# A minibinder on the helical face of a sigma-70 factor

The surface covered by this binder belongs to an RNA polymerase sigma-70 factor from an unclassified Bacteroidota bacterium, possibly a single domain of it. It is largely helical, with aromatic side chains lying among acidic and polar ones.

Target sequence: MDNIKDRTDIELCSLLENGRDDAFSEIYDRYWERLYIYVFSRTNSSDLAFEITQDVFVSLWQRRNEVVFHTSLSAYLYSCVRYKIIRHINKSKLREKYYRDFLSYTKPFVDNSNEEQINYNDINKLIELKVSELPKKCQKIFRMSRYNDLSIKEIAQKLNISHKTVENQLTIALKFLRKSLGELMFFLV

The 63-residue starting binder: MSIEDILKEFLMEVRKLTRNNLGFIKKPYREMFKLFRKVTQGKISEGEFIESQIKLIIEILKS

Modelled complex:
Amino acid sequence: MDNIKDRTDIELCSLLENGRDDAFSEIYDRYWERLYIYVFSRTNSSDLAFEITQDVFVSLWQRRNEVVFHTSLSAYLYSCVRYKIIRHINKSKLREKYYRDFLSYTKPFVDNSNEEQINYNDINKLIELKVSELPKKCQKIFRMSRYNDLSIKEIAQKLNISHKTVENQLTIALKFLRKSLGELMFFLV
Amino acid sequence: MSIEDILKEFLMEVRKLTRNNLGFIKKPYREMFKLFRKVTQGKISEGEFIESQIKLIIEILKS
């Protein structure tokens, strides 16, 4: 009962809904660094990585009674991060440009203009198309971060390279993707 | 200024003091979020929240 570290993610969500502080702390301990690294790998910005990750945890606490039961906690948290990235972009003066870039890539496939929304699947397809154009080392490190959910530390260990080298390769990948897809596509991944 | 805004100001200060070093940020952030949860639940006052956050900053400065 009081051994919070042994609880499953599902059990932690139930405890969090009831306002249990130790459930929040355990979720934080499990996910904070991974979410930070996810945002950093998609944006090449430590400022955004800190801001969005902290916003996700503020939102998790404030909306603890609204936790979704049909997805894993992991999937829920990463979805929150993706939405925060999108909302960050939507508040900028460049919102119109990024939205038009997104529509230009997807408009033939989306016929209902009244429901024009950024679609994660379409975003993923566009990103995969451009990822295949990266230098092989950059591509490998980017895919390890995105598809295998590996931290910078884990990637560095698996490839026997420094954390700095991993960060630099992710920076190269993100700069290329930003140039190729515009900032909207970059922040949506 | 909301409690959320006050939290964000203190989190930014931790980032500055630790130079964004993840190894030194995670624990202070964890404690600052704990205080945030307490004040939103009414378990401590806003004044107590601010005072405790300042104490955490001072602890970082000592290291």

The binder's second helix meets target F24, Y28, W32, F50 and W61, while its first helix passes D47, Q54 and D55. All structures and outcomes here are computed predictions, judged at the interface, and none is a measurement. Each design is built on and compared with the reference, the best design so far. Substitutions always refer to the binder.

## I25V/F33Y/Q41T

In the binder's second helix, I25 touches target F50, F33 sits among F24, Y28, Q54, F57 and V58, and Q41 contacts W61 and hydrogen-bonds to the G19 backbone. The design underperforms badly in silico, with no reliable pose. Burying a hydroxyl at 33 may be costly, but the three effects cannot be separated.

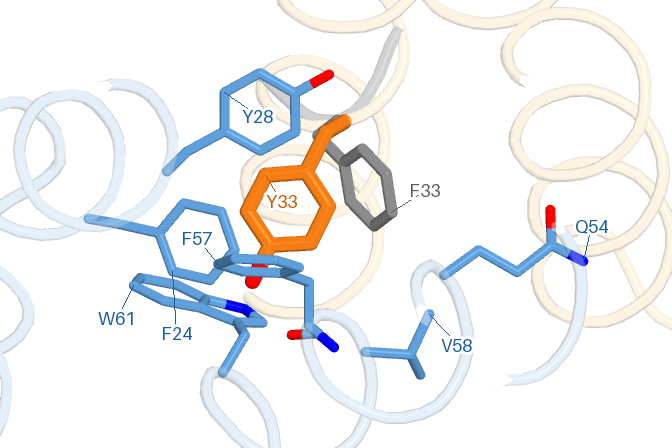
F33Y overlaid on the reference pose near target F24, Y28, F57 and V58, with the old side chain gray, the new one orange and target residues blue. Here and below, any dashes link polar atoms that lie close in one sampled model; a bond that most other predictions lack is treated as absent in the text.

## K8F/L11V/F33I

On the first helix, K8 pairs with target D55 and L11 touches Q54; F33 occupies its largely aromatic pocket. By the model, this design is far less likely to bind, and its placement is uncertain. Isoleucine may fill the pocket poorly, though either other substitution could be responsible.

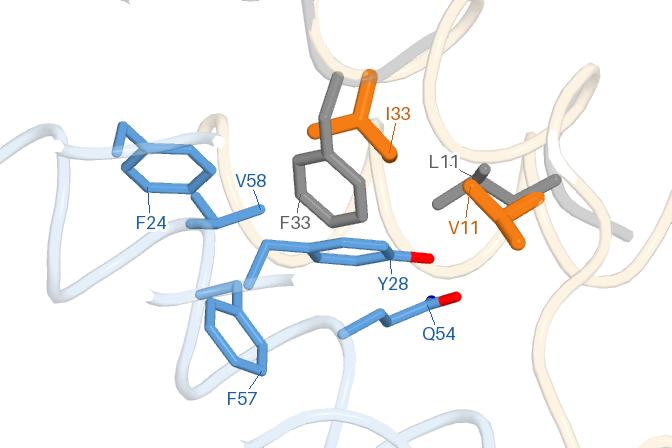
F33I and L11V overlaid on the reference pose beside target F24, Y28, Q54 and F57.

## E4K/Y29W/R30K

Binder E4 touches target V58 near the like-charged D55, Y29 rests on W32 and F50, and R30 contacts Y28 and pairs with D29. The design outperforms the reference by a wide margin in silico and replaces it. K4 keeps V58 without the charge repulsion, W29 also reaches Q54, and K30 retains the salt bridge while adding S25. Binder K26 now touches W32 as well. Better charge matching and a larger ring may both contribute.

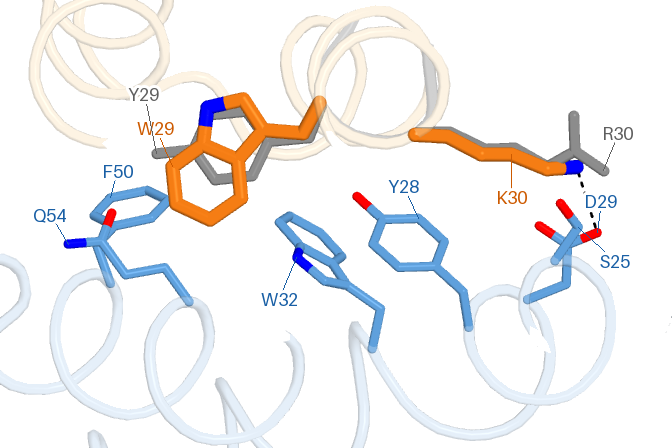
Y29W and R30K with target S25, Y28, D29, W32, F50 and Q54.

## K26A

Binder K26 lies along target Y28, W32 and E33, forms a salt bridge with E33, and hydrogen-bonds to the D29 backbone. Its own backbone bonds to Y28. Alanine is much less likely to bind, by the model. Only the backbone bond and W32 contact remain, suggesting that the lost packing or charge matters.

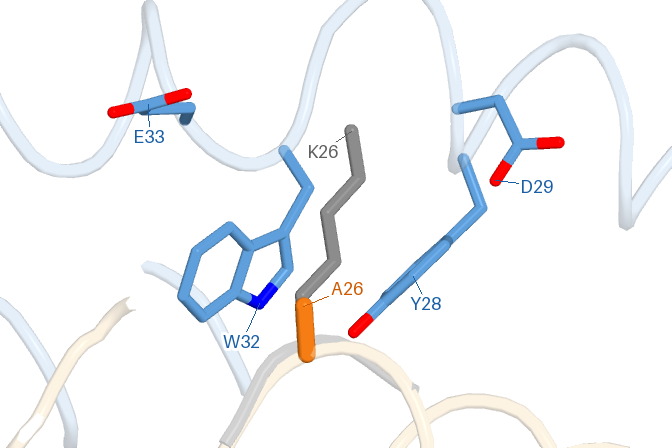
K26A beside target Y28, D29, W32 and E33.

## R15M

R15, on the binder's first helix, pairs with target D47 and lies against F50. Methionine underperforms severely in silico, yielding no dependable pose. It offers a long chain but no charge, so the lost salt bridge is a likely cause.

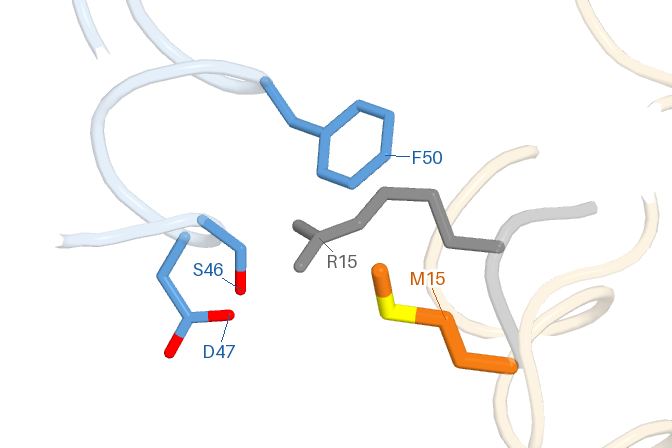
R15M overlaid on the reference pose near target S46, D47 and F50.

## T40F

Late in the second helix, binder T40 hydrogen-bonds to target W61. By the model, phenylalanine makes binding far less likely, and the complex is unresolved. The ring cannot replace the hydroxyl's bond and may crowd the site.

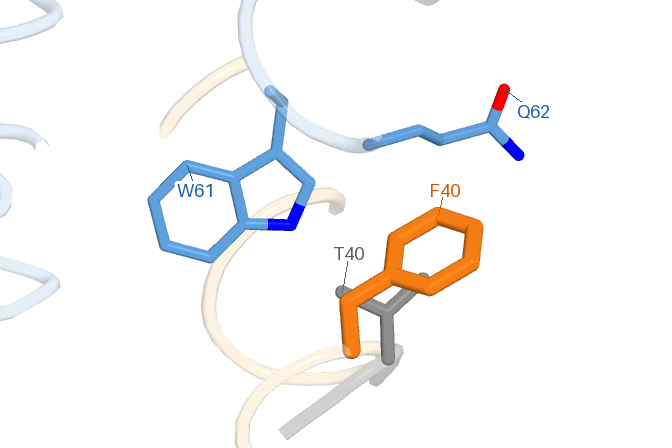
T40F overlaid on the reference pose near target W61 and Q62.

## L11S/N20W/T40M

Binder L11 touches target Q54, loop residue N20 touches F50, and T40 bonds to W61. The combination heavily underperforms in silico and finds no convincing pose. The hydroxyl at 40 is again missing, although the other substitutions prevent assigning a cause.

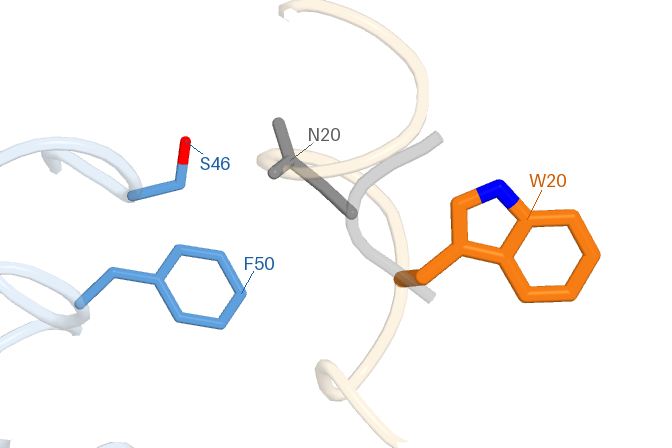
N20W overlaid on the reference pose near target S46 and F50.

## R15Y

Tyrosine replaces the binder arginine that pairs with target D47 and touches F50. The design is much less likely to bind, by the model. Y15 keeps F50 and hydrogen-bonds to S46 and D47, while binder N20 loses F50. Neutral hydrogen bonds apparently do not make up for the charge pair.

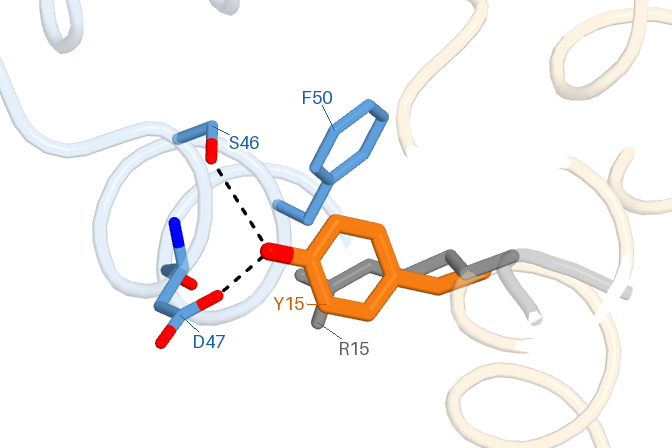
R15Y with target S46, D47 and F50.

## K26M

Methionine replaces the binder lysine that runs along target Y28 and W32 to E33. In silico the design performs about as well as the reference, which stays. M26 loses the salt bridge and the bond to the D29 backbone, but contacts Y28, D29 and W32. Set beside alanine, this suggests that a long packing side chain matters more than positive charge.

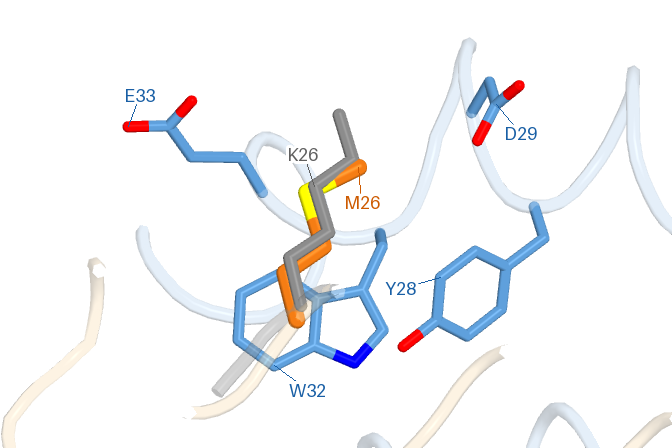
K26M with target Y28, D29, W32 and E33.

## I25T

In the reference, binder I25 nestles against target W32 and F50. Threonine underperforms sharply in silico, with no trustworthy pose. Though similarly branched, it is smaller and polar, probably a poor match for two aromatic rings.

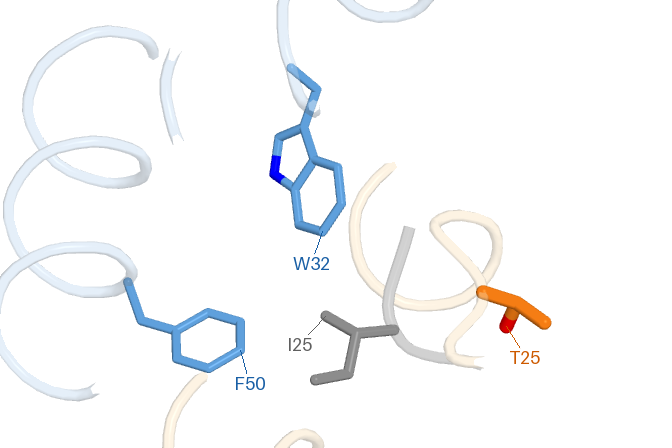
I25T overlaid on the reference pose beside target W32 and F50.

## K26D

Aspartate replaces binder K26, which contacts target Y28, D29, W32 and E33. Binding becomes far less likely, by the model, and no clear pose emerges. The short side chain probably packs poorly, and its charge may repel D29 and E33.

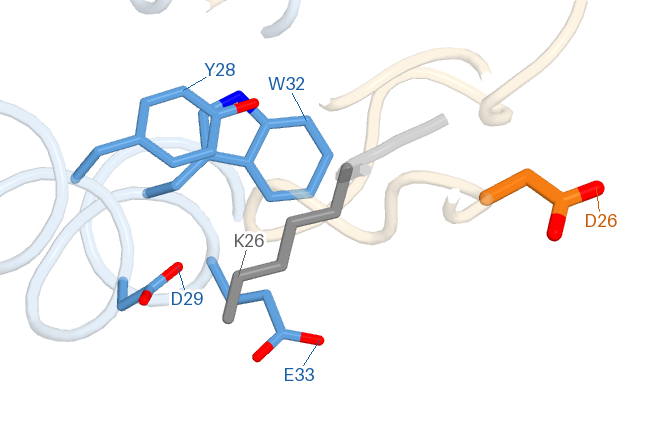
K26D overlaid on the reference pose near target Y28, D29, W32 and E33.

## R15Y/L22W/F33H

Binder R15 pairs with target D47, L22 touches W32, Y36 and F50, and F33 fills the pocket by F24 and F57. The design greatly underperforms in silico and cannot be placed reliably. R15Y is already damaging alone, so little follows about the other two.

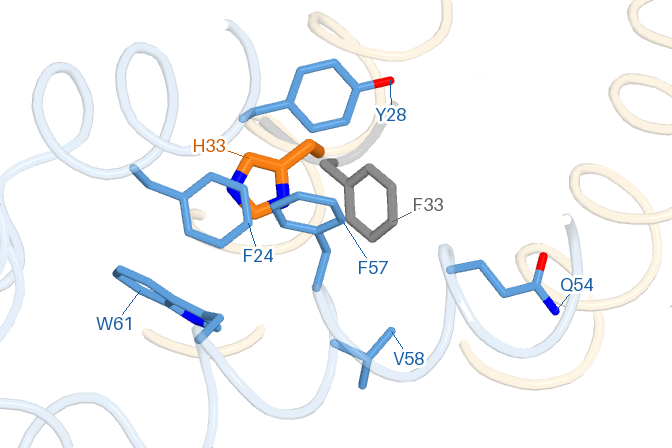
F33H overlaid on the reference pose among target F24, Y28, F57 and V58.

## F36T

Binder F36, in the second helix, covers target V58 and W61. With threonine the design is much less likely to bind, by the model, and lacks a settled pose. A small polar residue presumably leaves this hydrophobic patch uncovered.

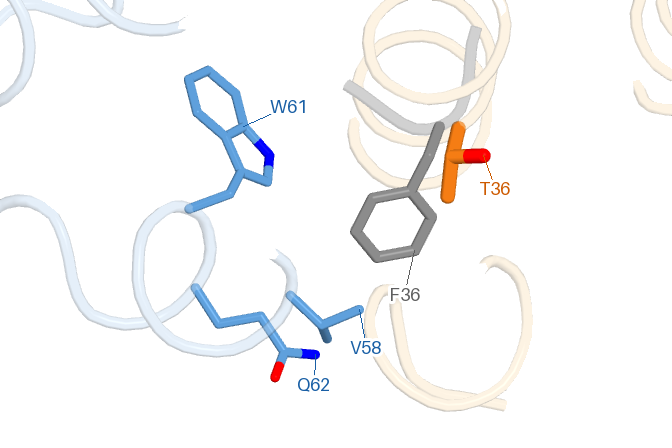
F36T overlaid on the reference pose near target V58, W61 and Q62.

## R15F/K26E/R37Q

Binder R15, K26 and R37 form salt bridges with target D47, E33 and D21, respectively. R37 also touches F24 and W61 and hydrogen-bonds to S25. The design underperforms drastically in silico, without a credible pose. Losing these bridges and adding an acid near E33 could explain this, but no substitution is isolated.

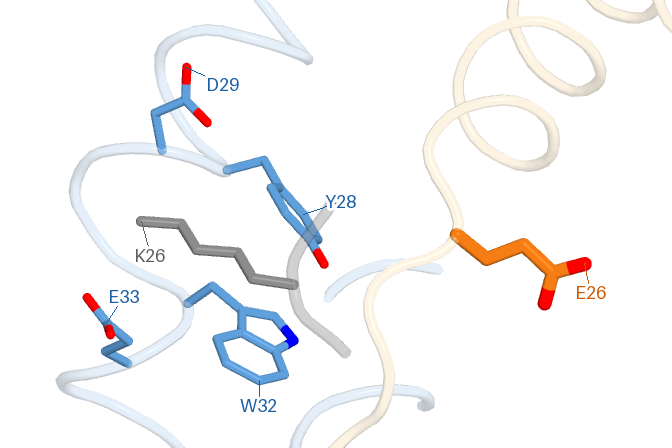
K26E overlaid on the reference pose near target Y28, D29, W32 and E33.

## N20I

N20, in the loop between the binder's helices, touches target F50. By the model, isoleucine is far less likely to bind, and the pose is doubtful. The contacts do not explain this; the loop may need a backbone shape that asparagine adopts more easily.

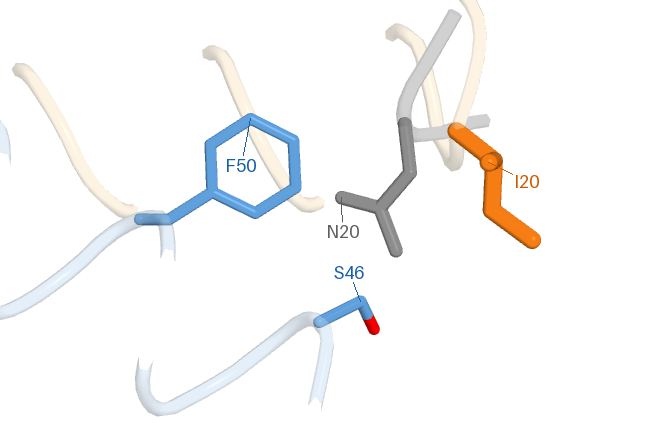
N20I near target S46 and F50.

## W29Y

Binder W29, which spans target W32, F50 and Q54, reverts to tyrosine. The reversion underperforms by a large margin in silico. Y29 loses Q54, and binder K26 loses its bond to the D29 backbone. This isolates tryptophan as a contributor to the earlier gain, probably through its broader ring.

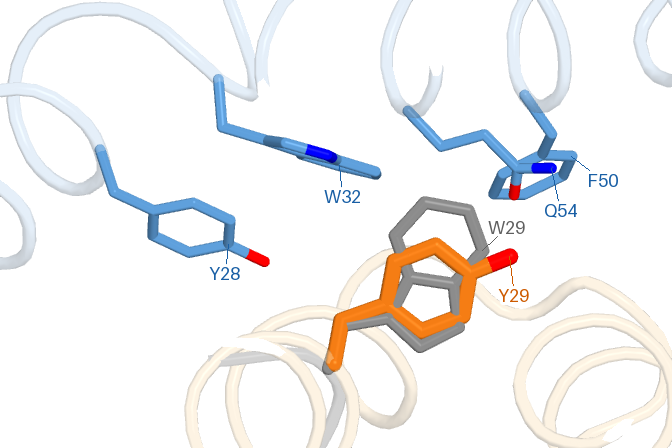
W29Y with target Y28, W32, F50 and Q54.

## K8A

K8, on the binder's first helix, touches target Q54 and forms a salt bridge with D55. Alanine is more likely to bind, by the model, and this design becomes the reference. A8 only grazes Q54, and binder F33 loses V58. These losses do not explain the gain; alanine's preference for helices may contribute.

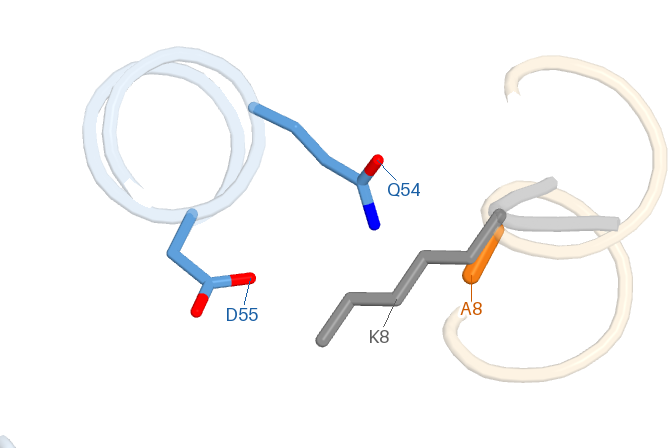
K8A beside target Q54 and D55.

## R37I

Binder R37 pairs with target D21, hydrogen-bonds to S25, and touches F24 and W61. Isoleucine outperforms the reference in silico and is carried forward. I37 gives up both polar interactions but rests against D21, F24 and W61. A compact hydrophobic side chain may suit the two rings better than a flexible, charged one.

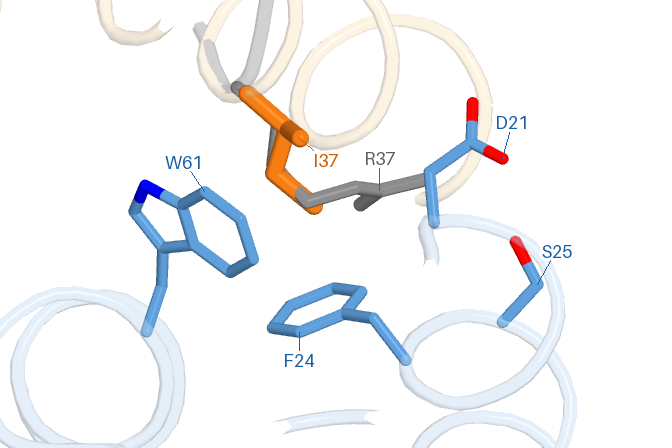
R37I with target D21, F24, S25 and W61.

## The resulting binder

The best design carries E4K/K8A/Y29W/R30K/R37I. It far outperforms the starting binder in silico, with a confidently predicted interface.

Final sequence: MSIKDILAEFLMEVRKLTRNNLGFIKKPWKEMFKLFIKVTQGKISEGEFIESQIKLIIEILKS

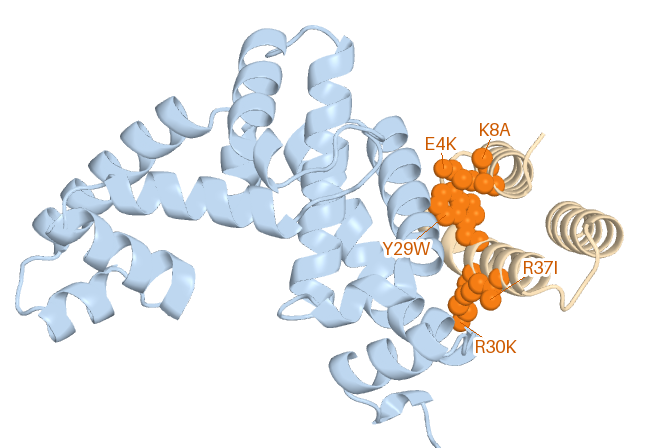
The final complex, with the target pale blue, the binder pale orange and side chains that differ from the start as orange spheres.

## What this target wants

The predictions favor hydrophobic coverage by the binder's second helix: isoleucine at 25 and tryptophan at 29 against target W32 and F50, phenylalanine at 36 over V58 and W61, and isoleucine at 37 against F24 and W61. Position 26 needs a long side chain, lysine or methionine. Binder L22 and F33 also pack extensively, but are changed only in combinations, as are the retained K4 and K30.

Polar interactions are favored selectively. Binder R15 opposite target D47, T40 beside W61 and the loop's N20 are best kept, whereas the salt bridges from positions 8 and 37 are dispensable, with alanine preferred at 8. The predictions argue against small polar residues at 25 and 36, short or acidic ones at 26, an uncharged one at 15, and a bulky nonpolar one at 40.